Scientist: This site on a PRC-barrel domain-containing protein from Pseudonocardiaceae mixes arginines, nonpolar side chains and exposed backbone. How can a nanobody cover the greasy parts while satisfying the polar groups beside them?

The target sequence is: MDRAAVDRLYDCDVLDRHGRPIGPVAELWVADGRPLWATVRRDGGPTLVPIRGAQVRDRRLVVPVEKREVENAPRVGGRELSEAEQAELYEHYGLRLPEQRLVRYERSTGVSAPTSRPSRRARRPRR

The starting nanobody is: QGQLVESGGGLVQPGGSLRLSCADAGDTFSLNTMAWYRQAPGKERELVARIDIFGSADYADFVKGRFTISRDNAKSTLYLQMNSLKPEDTAMYYCARLRVNIRGYNVSYWGQGTRVTVSA

A model of the two together, with the target as the first chain:
Amino acid sequence: MDRAAVDRLYDCDVLDRHGRPIGPVAELWVADGRPLWATVRRDGGPTLVPIRGAQVRDRRLVVPVEKREVENAPRVGGRELSEAEQAELYEHYGLRLPEQRLVRYERSTGVSAPTSRPSRRARRPRR
Amino acid sequence: QGQLVESGGGLVQPGGSLRLSCADAGDTFSLNTMAWYRQAPGKERELVARIDIFGSADYADFVKGRFTISRDNAKSTLYLQMNSLKPEDTAMYYCARLRVNIRGYNVSYWGQGTRVTVSA
Repeated sequence: MDRAAVDRLYDCDVLDRHGRPIGPVAELWVADGRPLWATVRRDGGPTLVPIRGAQVRDRRLVVPVEKREVENAPRVGGRELSEAEQAELYEHYGLRLPEQRLVRYERSTGVSAPTSRPSRRARRPRR
Repeated sequence: QGQLVESGGGLVQPGGSLRLSCADAGDTFSLNTMAWYRQAPGKERELVARIDIFGSADYADFVKGRFTISRDNAKSTLYLQMNSLKPEDTAMYYCARLRVNIRGYNVSYWGQGTRVTVSA
């Protein structure tokens, strides 16, 4: 997916399937280069919302979940999402847990140098 | 009038393949979830596959890995690669533009359809 198109998602407010406002996009979470989750800023604190199946209309990202589900979502996803946190999110929204791990998207306007710490990112989510 | 134009249908032997295409003449293709539906004679239209703006796809259970939906946003074109075709796949195939609703999706616009016939 085009990085410019993904970066423009940060300009969106998220609405639920009924058009109710949830909040602005704060962070994106990707697997295999595809955005699958967004962290949305809300009065109750940042909350992860699945965006798979979402549509964009006039800088609004309409997601196929209800605001109530977001309000009741587990509060996870600090700097990273653990395997257990990812499973908790998918269970909450009734979604099939994928094999790939979610990683935070690096926005082009705030790109930092890659971490110098050793990484074992090659570990498979199931092994 | 019709903004979605399907092509690629035809007559094929069981076990054969076809690739359907759907050209979206509008300028919002990249902003919409797109789908293929089918309708066999005497049956209701049923979802075959859908693909969101990020390229993530969902398939009906009957597809069982035989079909692949894809999109090319630069060409405003939706595709359905159909392999291992069976007589039961005989139907009119429709391109559809979806919008999110309480039950997942509504079709906001239908193409005119392309016929697929799988016959020995």

Colleague: We can compare substitutions in the binder, numbering each chain sequentially rather than by an antibody scheme. All structures and effects on binding here are computed, not measured.

Scientist: The first trial is p.Asn32Tyr, in CDR1, where the asparagine only grazes target Arg57. What happens?

Colleague: It ranks worse than the start, with no reliable model of the complex. The ring may be too bulky here.

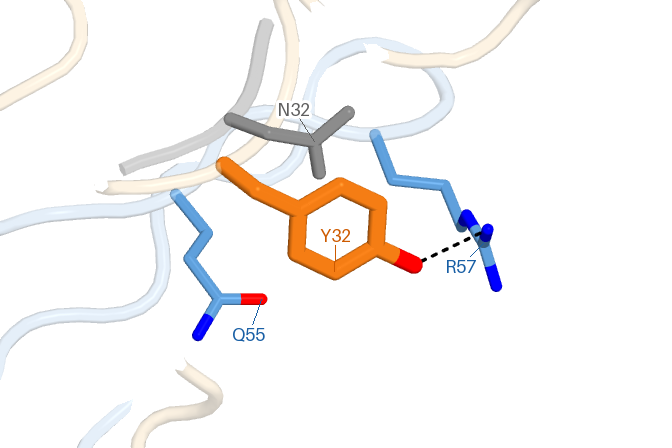
Binder p.Asn32Tyr, with the old side chain gray, the new one orange, and target Gln55 and Arg57 blue. Only one of the repeated predictions is pictured each time, with dashes for its possible hydrogen bonds; some don't hold up in repeat predictions, and the text doesn't count them.

Scientist: In CDR2, Ser56 rests against target Arg52. What about p.Ser56Asn?

Colleague: That is predicted to be harmless, but is not kept. Asparagine meets the same arginine, apparently doing the same job, while binder Ile102 loses its packing against target Arg17.

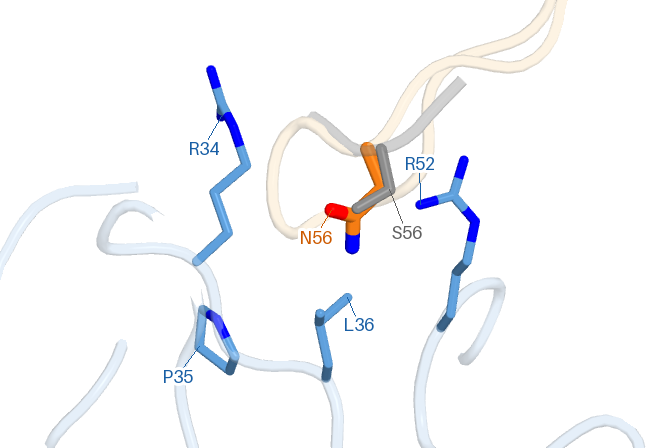
Binder p.Ser56Asn beside target Arg34, Pro35, Leu36 and Arg52.

Scientist: And p.Gly55Pro, at a CDR2 glycine that brushes target Arg34?

Colleague: The ranking hardly moves, so glycine stays. Proline lightly touches target Met1 and Arg34, and binder Phe54 gains contact with target Ala54. The loop seems not to need glycine's flexibility.

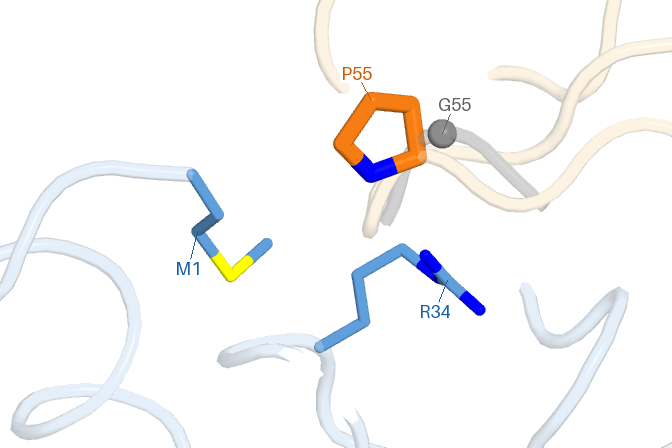
Binder p.Gly55Pro with target Met1 and Arg34.

Scientist: Ile53, also in CDR2, has marginal contact with target Met1, Ala54 and Val56. How does p.Ile53Trp fare?

Colleague: It ranks far worse, and the binder cannot be placed with confidence. Light contact need not mean spare room, and the indole probably does not fit.

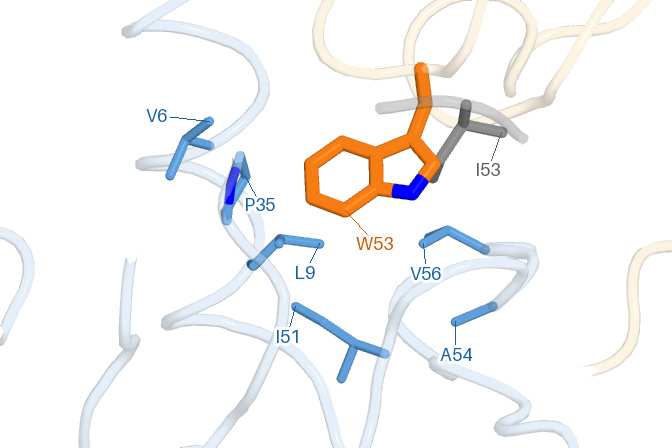
Binder p.Ile53Trp among target Leu9, Pro35, Ile51, Ala54 and Val56.

Scientist: In CDR3, Ile102 lies against target Arg17 and His18, its backbone hydrogen-bonded to that arginine. What does p.Ile102Trp do?

Colleague: It ranks about level with the start and is set aside. The backbone bond and histidine contact persist, but the arginine packing goes. Extra bulk appears to buy nothing.

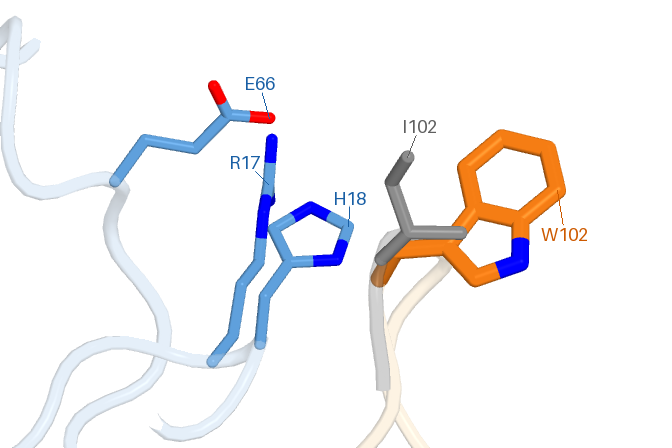
Binder p.Ile102Trp near target Arg17, His18 and Glu66.

Scientist: Back at Gly55, just within reach of target Arg34, what about p.Gly55Glu?

Colleague: The predicted effect is neutral, and glycine again stays. Glutamate bonds to that arginine through its own backbone, without a salt bridge, and binder Ile102 loses its packing on target Arg17. Nearby opposite charges do not necessarily pair.

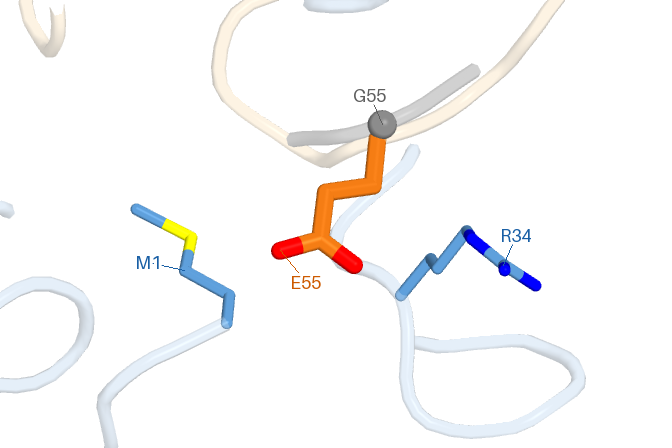
Binder p.Gly55Glu with target Met1 and Arg34.

Scientist: Phe54 in CDR2 nestles among target Met1, Leu9, Pro35 and Ile51. What follows from p.Phe54Tyr?

Colleague: It is predicted to be very harmful, leaving no trustworthy bound arrangement. The added hydroxyl may crowd this nonpolar patch, or shed water without finding a partner.

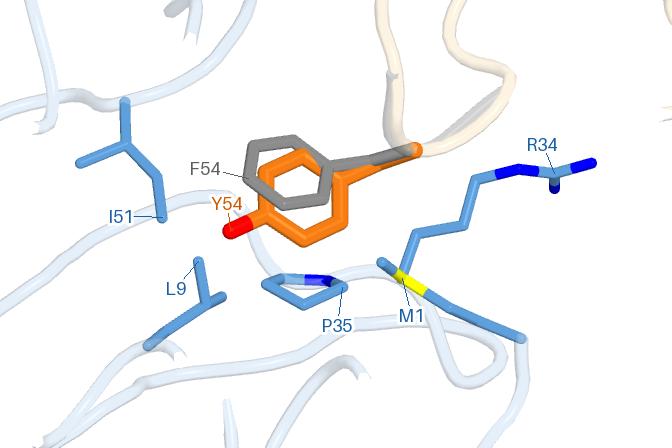
Binder p.Phe54Tyr laid onto the earlier design's pose, with target Met1, Leu9, Pro35 and Ile51.

Scientist: And p.Phe54Ile, replacing the ring on that patch with a branched hydrocarbon?

Colleague: This ranks far worse than the start, with the placement uncertain. Hydrophobicity alone seems insufficient, as isoleucine lacks the ring's reach and flat face.

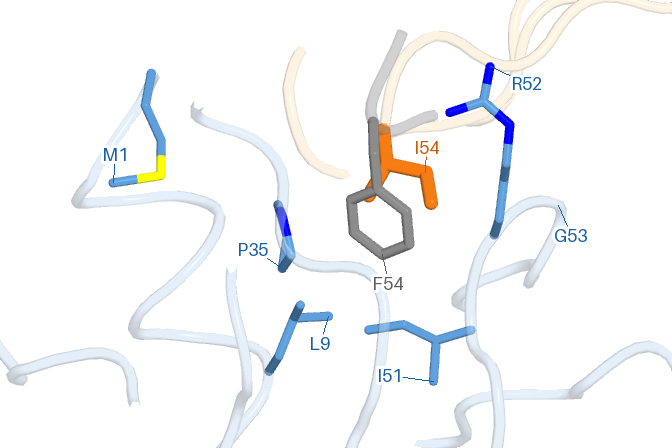
Binder p.Phe54Ile among target Met1, Leu9, Pro35 and Ile51.

Scientist: Val100 in CDR3 contacts target Arg17, Gln55 and Pro64, and its backbone bonds to that glutamine. How about p.Val100Thr?

Colleague: The variant ranks far worse and yields no dependable complex. Threonine is nearly valine's shape, so the likely cost is burying a hydroxyl where a methyl sat.

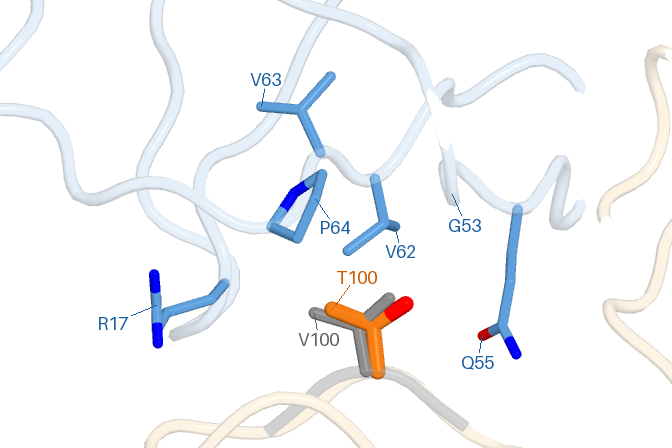
Binder p.Val100Thr with target Arg17, Gln55, Val62 and Pro64.

Scientist: What of p.Phe54Gln, at the ring that meets target Met1, Leu9, Pro35 and Ile51?

Colleague: It is predicted to be severely harmful, and no convincing pose emerges. A flexible amide presumably suits this greasy surface poorly. Together, the replacements suggest that both shape and nonpolar character matter.

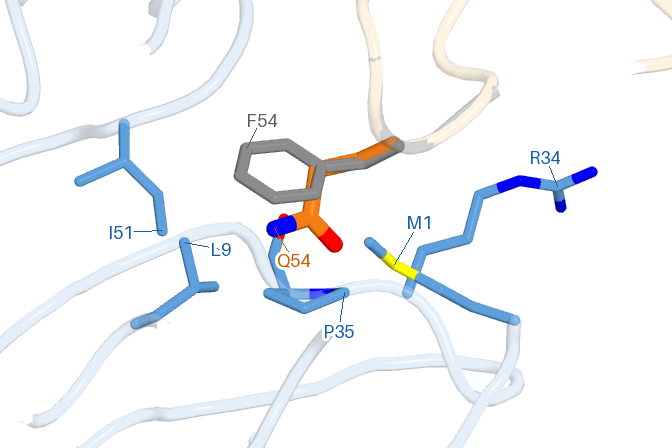
Binder p.Phe54Gln laid onto the earlier design's pose, with target Met1, Leu9, Pro35 and Ile51.

Scientist: So the start is still the best design so far. Its CDR1 Thr33 skims target Gly53 and Ala54. What does p.Thr33Val give?

Colleague: It ranks better and is carried forward. Valine makes the same faint contacts, and binder Ile102 loses its packing on target Arg17, so the contacts do not explain the gain.

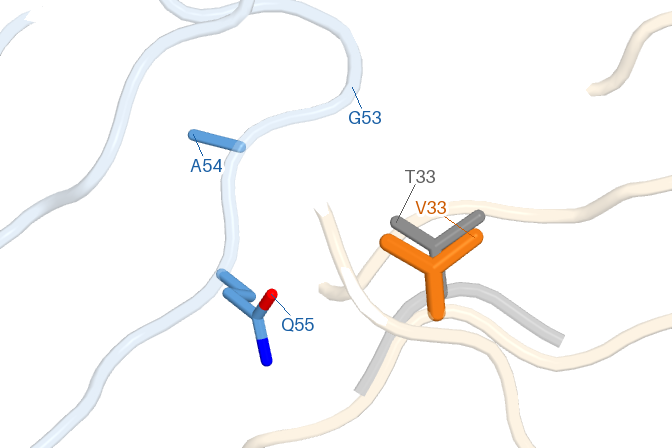
Binder p.Thr33Val beside target Gly53, Ala54 and Gln55.

Scientist: In that design, Ile102 just leans on target His18. What about p.Ile102Pro?

Colleague: This is predicted to be helpful, and it joins Val33 in the best design so far. Proline keeps the histidine contact and makes a backbone hydrogen bond to target Arg17, while binder Ile53 now meets target Gln55. The ring may steady CDR3 in a suitable shape.

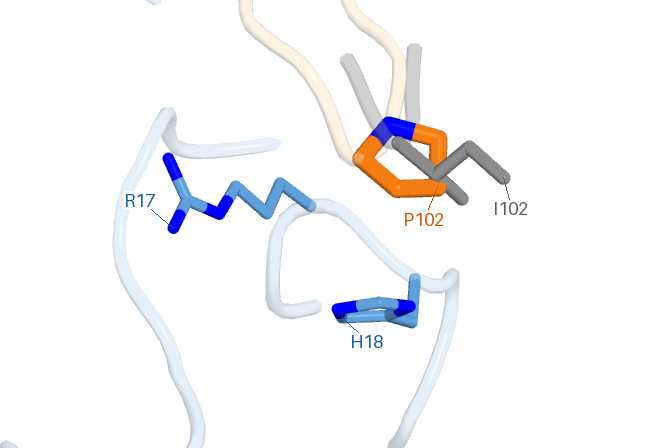
Binder p.Ile102Pro with target Arg17 and His18.

Scientist: Ser56 still sits against target Arg52. How does p.Ser56Phe compare?

Colleague: It ranks worse. The ring reaches target Arg34 and Leu36 as well as Arg52, but a hydrogen bond that the best design so far makes from its Phe54 backbone to target Arg34 disappears. That loss may outweigh the added packing.

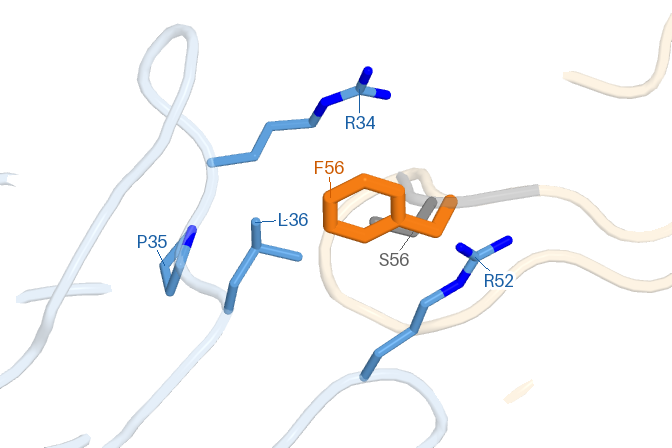
Binder p.Ser56Phe beside target Arg34, Leu36 and Arg52.

Scientist: Arg99 in CDR3 presses against target Arg57, positive charge beside positive charge. What happens with p.Arg99Thr?

Colleague: The rank is essentially unchanged, so arginine remains. Threonine only grazes target Gln55, and binder Ile53 stops packing there. Relief from repulsion may be offset by lost contact.

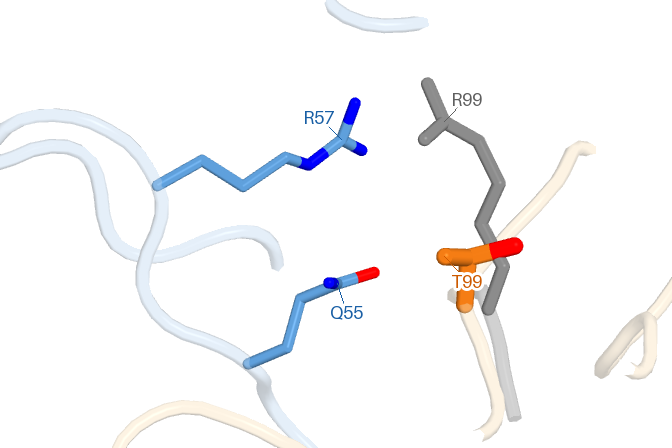
Binder p.Arg99Thr with target Gln55 and Arg57.

Scientist: Asp52 in CDR2 touches target Gly53 and hydrogen-bonds to its backbone. And p.Asp52Gln?

Colleague: It ranks far worse, with no credible placement on the target. The longer, neutral glutamine probably cannot reproduce aspartate's bonding geometry.

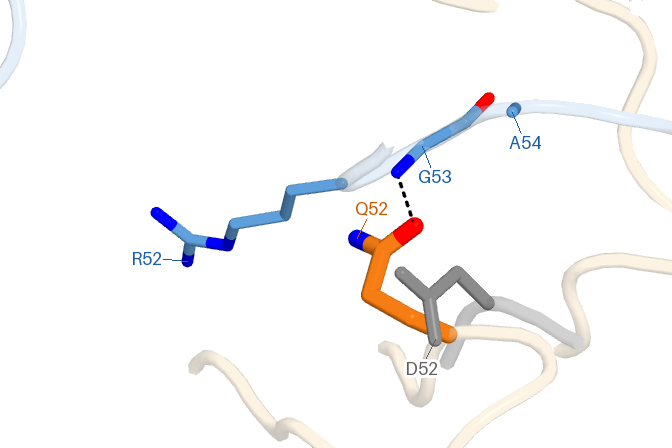
Binder p.Asp52Gln near target Arg52, Gly53 and Ala54.

Scientist: Binder Asn32 now has a glancing contact with target Gln55. What does p.Asn32Ile do?

Colleague: It is predicted to be harmless, though it is not adopted. The light contact persists, and backbone hydrogen bonds appear from binder Leu98 to target Gln55 and from binder Val100 to target Arg57, without evident benefit. Isoleucine may fit where the larger tyrosine does not.

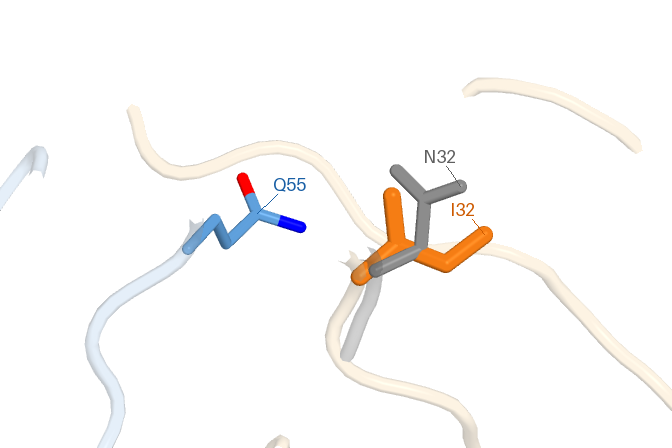
Binder p.Asn32Ile beside target Gln55.

Scientist: What about p.Ser56Tyr, at the serine lying against target Arg52?

Colleague: It ranks alongside the best design so far, which keeps serine. Like phenylalanine, tyrosine covers target Arg34, Leu36 and Arg52 and costs binder Phe54 its backbone bond. Binder Ile53 also loses its packing on target Gln55. However, the hydroxyl bonds to the backbone of target Arg34, which may compensate.

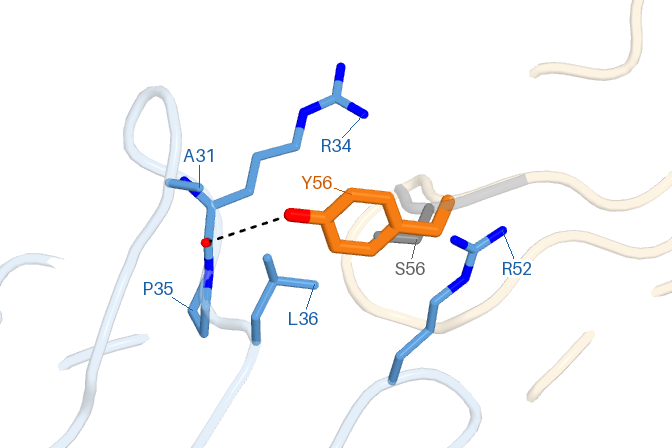
Binder p.Ser56Tyr with target Arg34, Leu36 and Arg52.

Scientist: Asn101 in CDR3 scarcely reaches target Arg17. How does p.Asn101Gly fare?

Colleague: It ranks better and is kept. The glycine backbone hydrogen-bonds to that arginine, perhaps because removing the side chain lets the loop turn more easily beside binder Pro102.

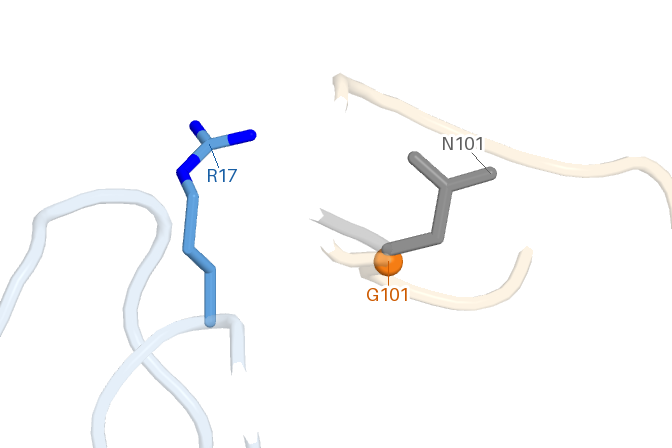
Binder p.Asn101Gly beside target Arg17.

Scientist: Which design is best overall?

Colleague: The one carrying p.Thr33Val + p.Asn101Gly + p.Ile102Pro, which ranks far better than the start and has a confidently predicted interface.

Its sequence is: QGQLVESGGGLVQPGGSLRLSCADAGDTFSLNVMAWYRQAPGKERELVARIDIFGSADYADFVKGRFTISRDNAKSTLYLQMNSLKPEDTAMYYCARLRVGPRGYNVSYWGQGTRVTVSA

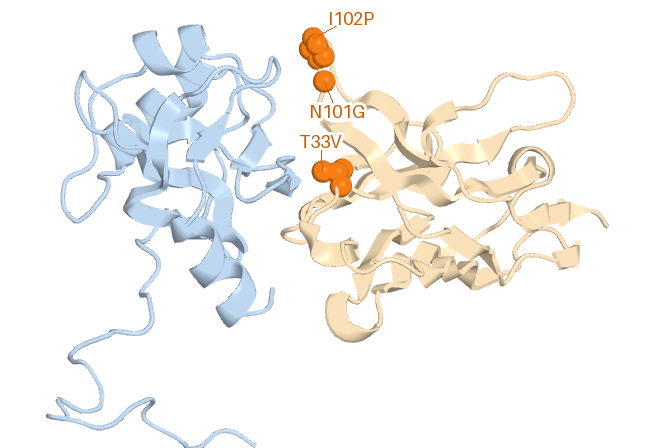
The whole final complex, with the target pale blue, the binder pale orange and the side chains that differ from the start as orange spheres.

Scientist: Then what does this target want from a binder?

Colleague: The predictions favor closely fitted nonpolar anchors: binder Phe54 against target Met1, Leu9, Pro35 and Ile51, and binder Val100 against target Arg17, Gln55, Val62 and Pro64. They also favor the short Asp52 on the binder, bonded to the backbone of target Gly53. Around these, they prefer valine at binder position 33 and a Gly101–Pro102 pair that brings CDR3 against target Arg17 and His18.

In the model, binder Leu31 also pairs backbones with target Val56, binder Asp58 forms a salt bridge with target Arg52, and binder Tyr105 bonds to target Gly53, though no trial tests those positions.

Binder positions 55, 56 and 99 accept some variety without gain. The predictions argue against large rings at 32 and 53, phenylalanine at 56, glutamine at 52, added polarity at either anchor, and trading the ring at 54 for a branched side chain.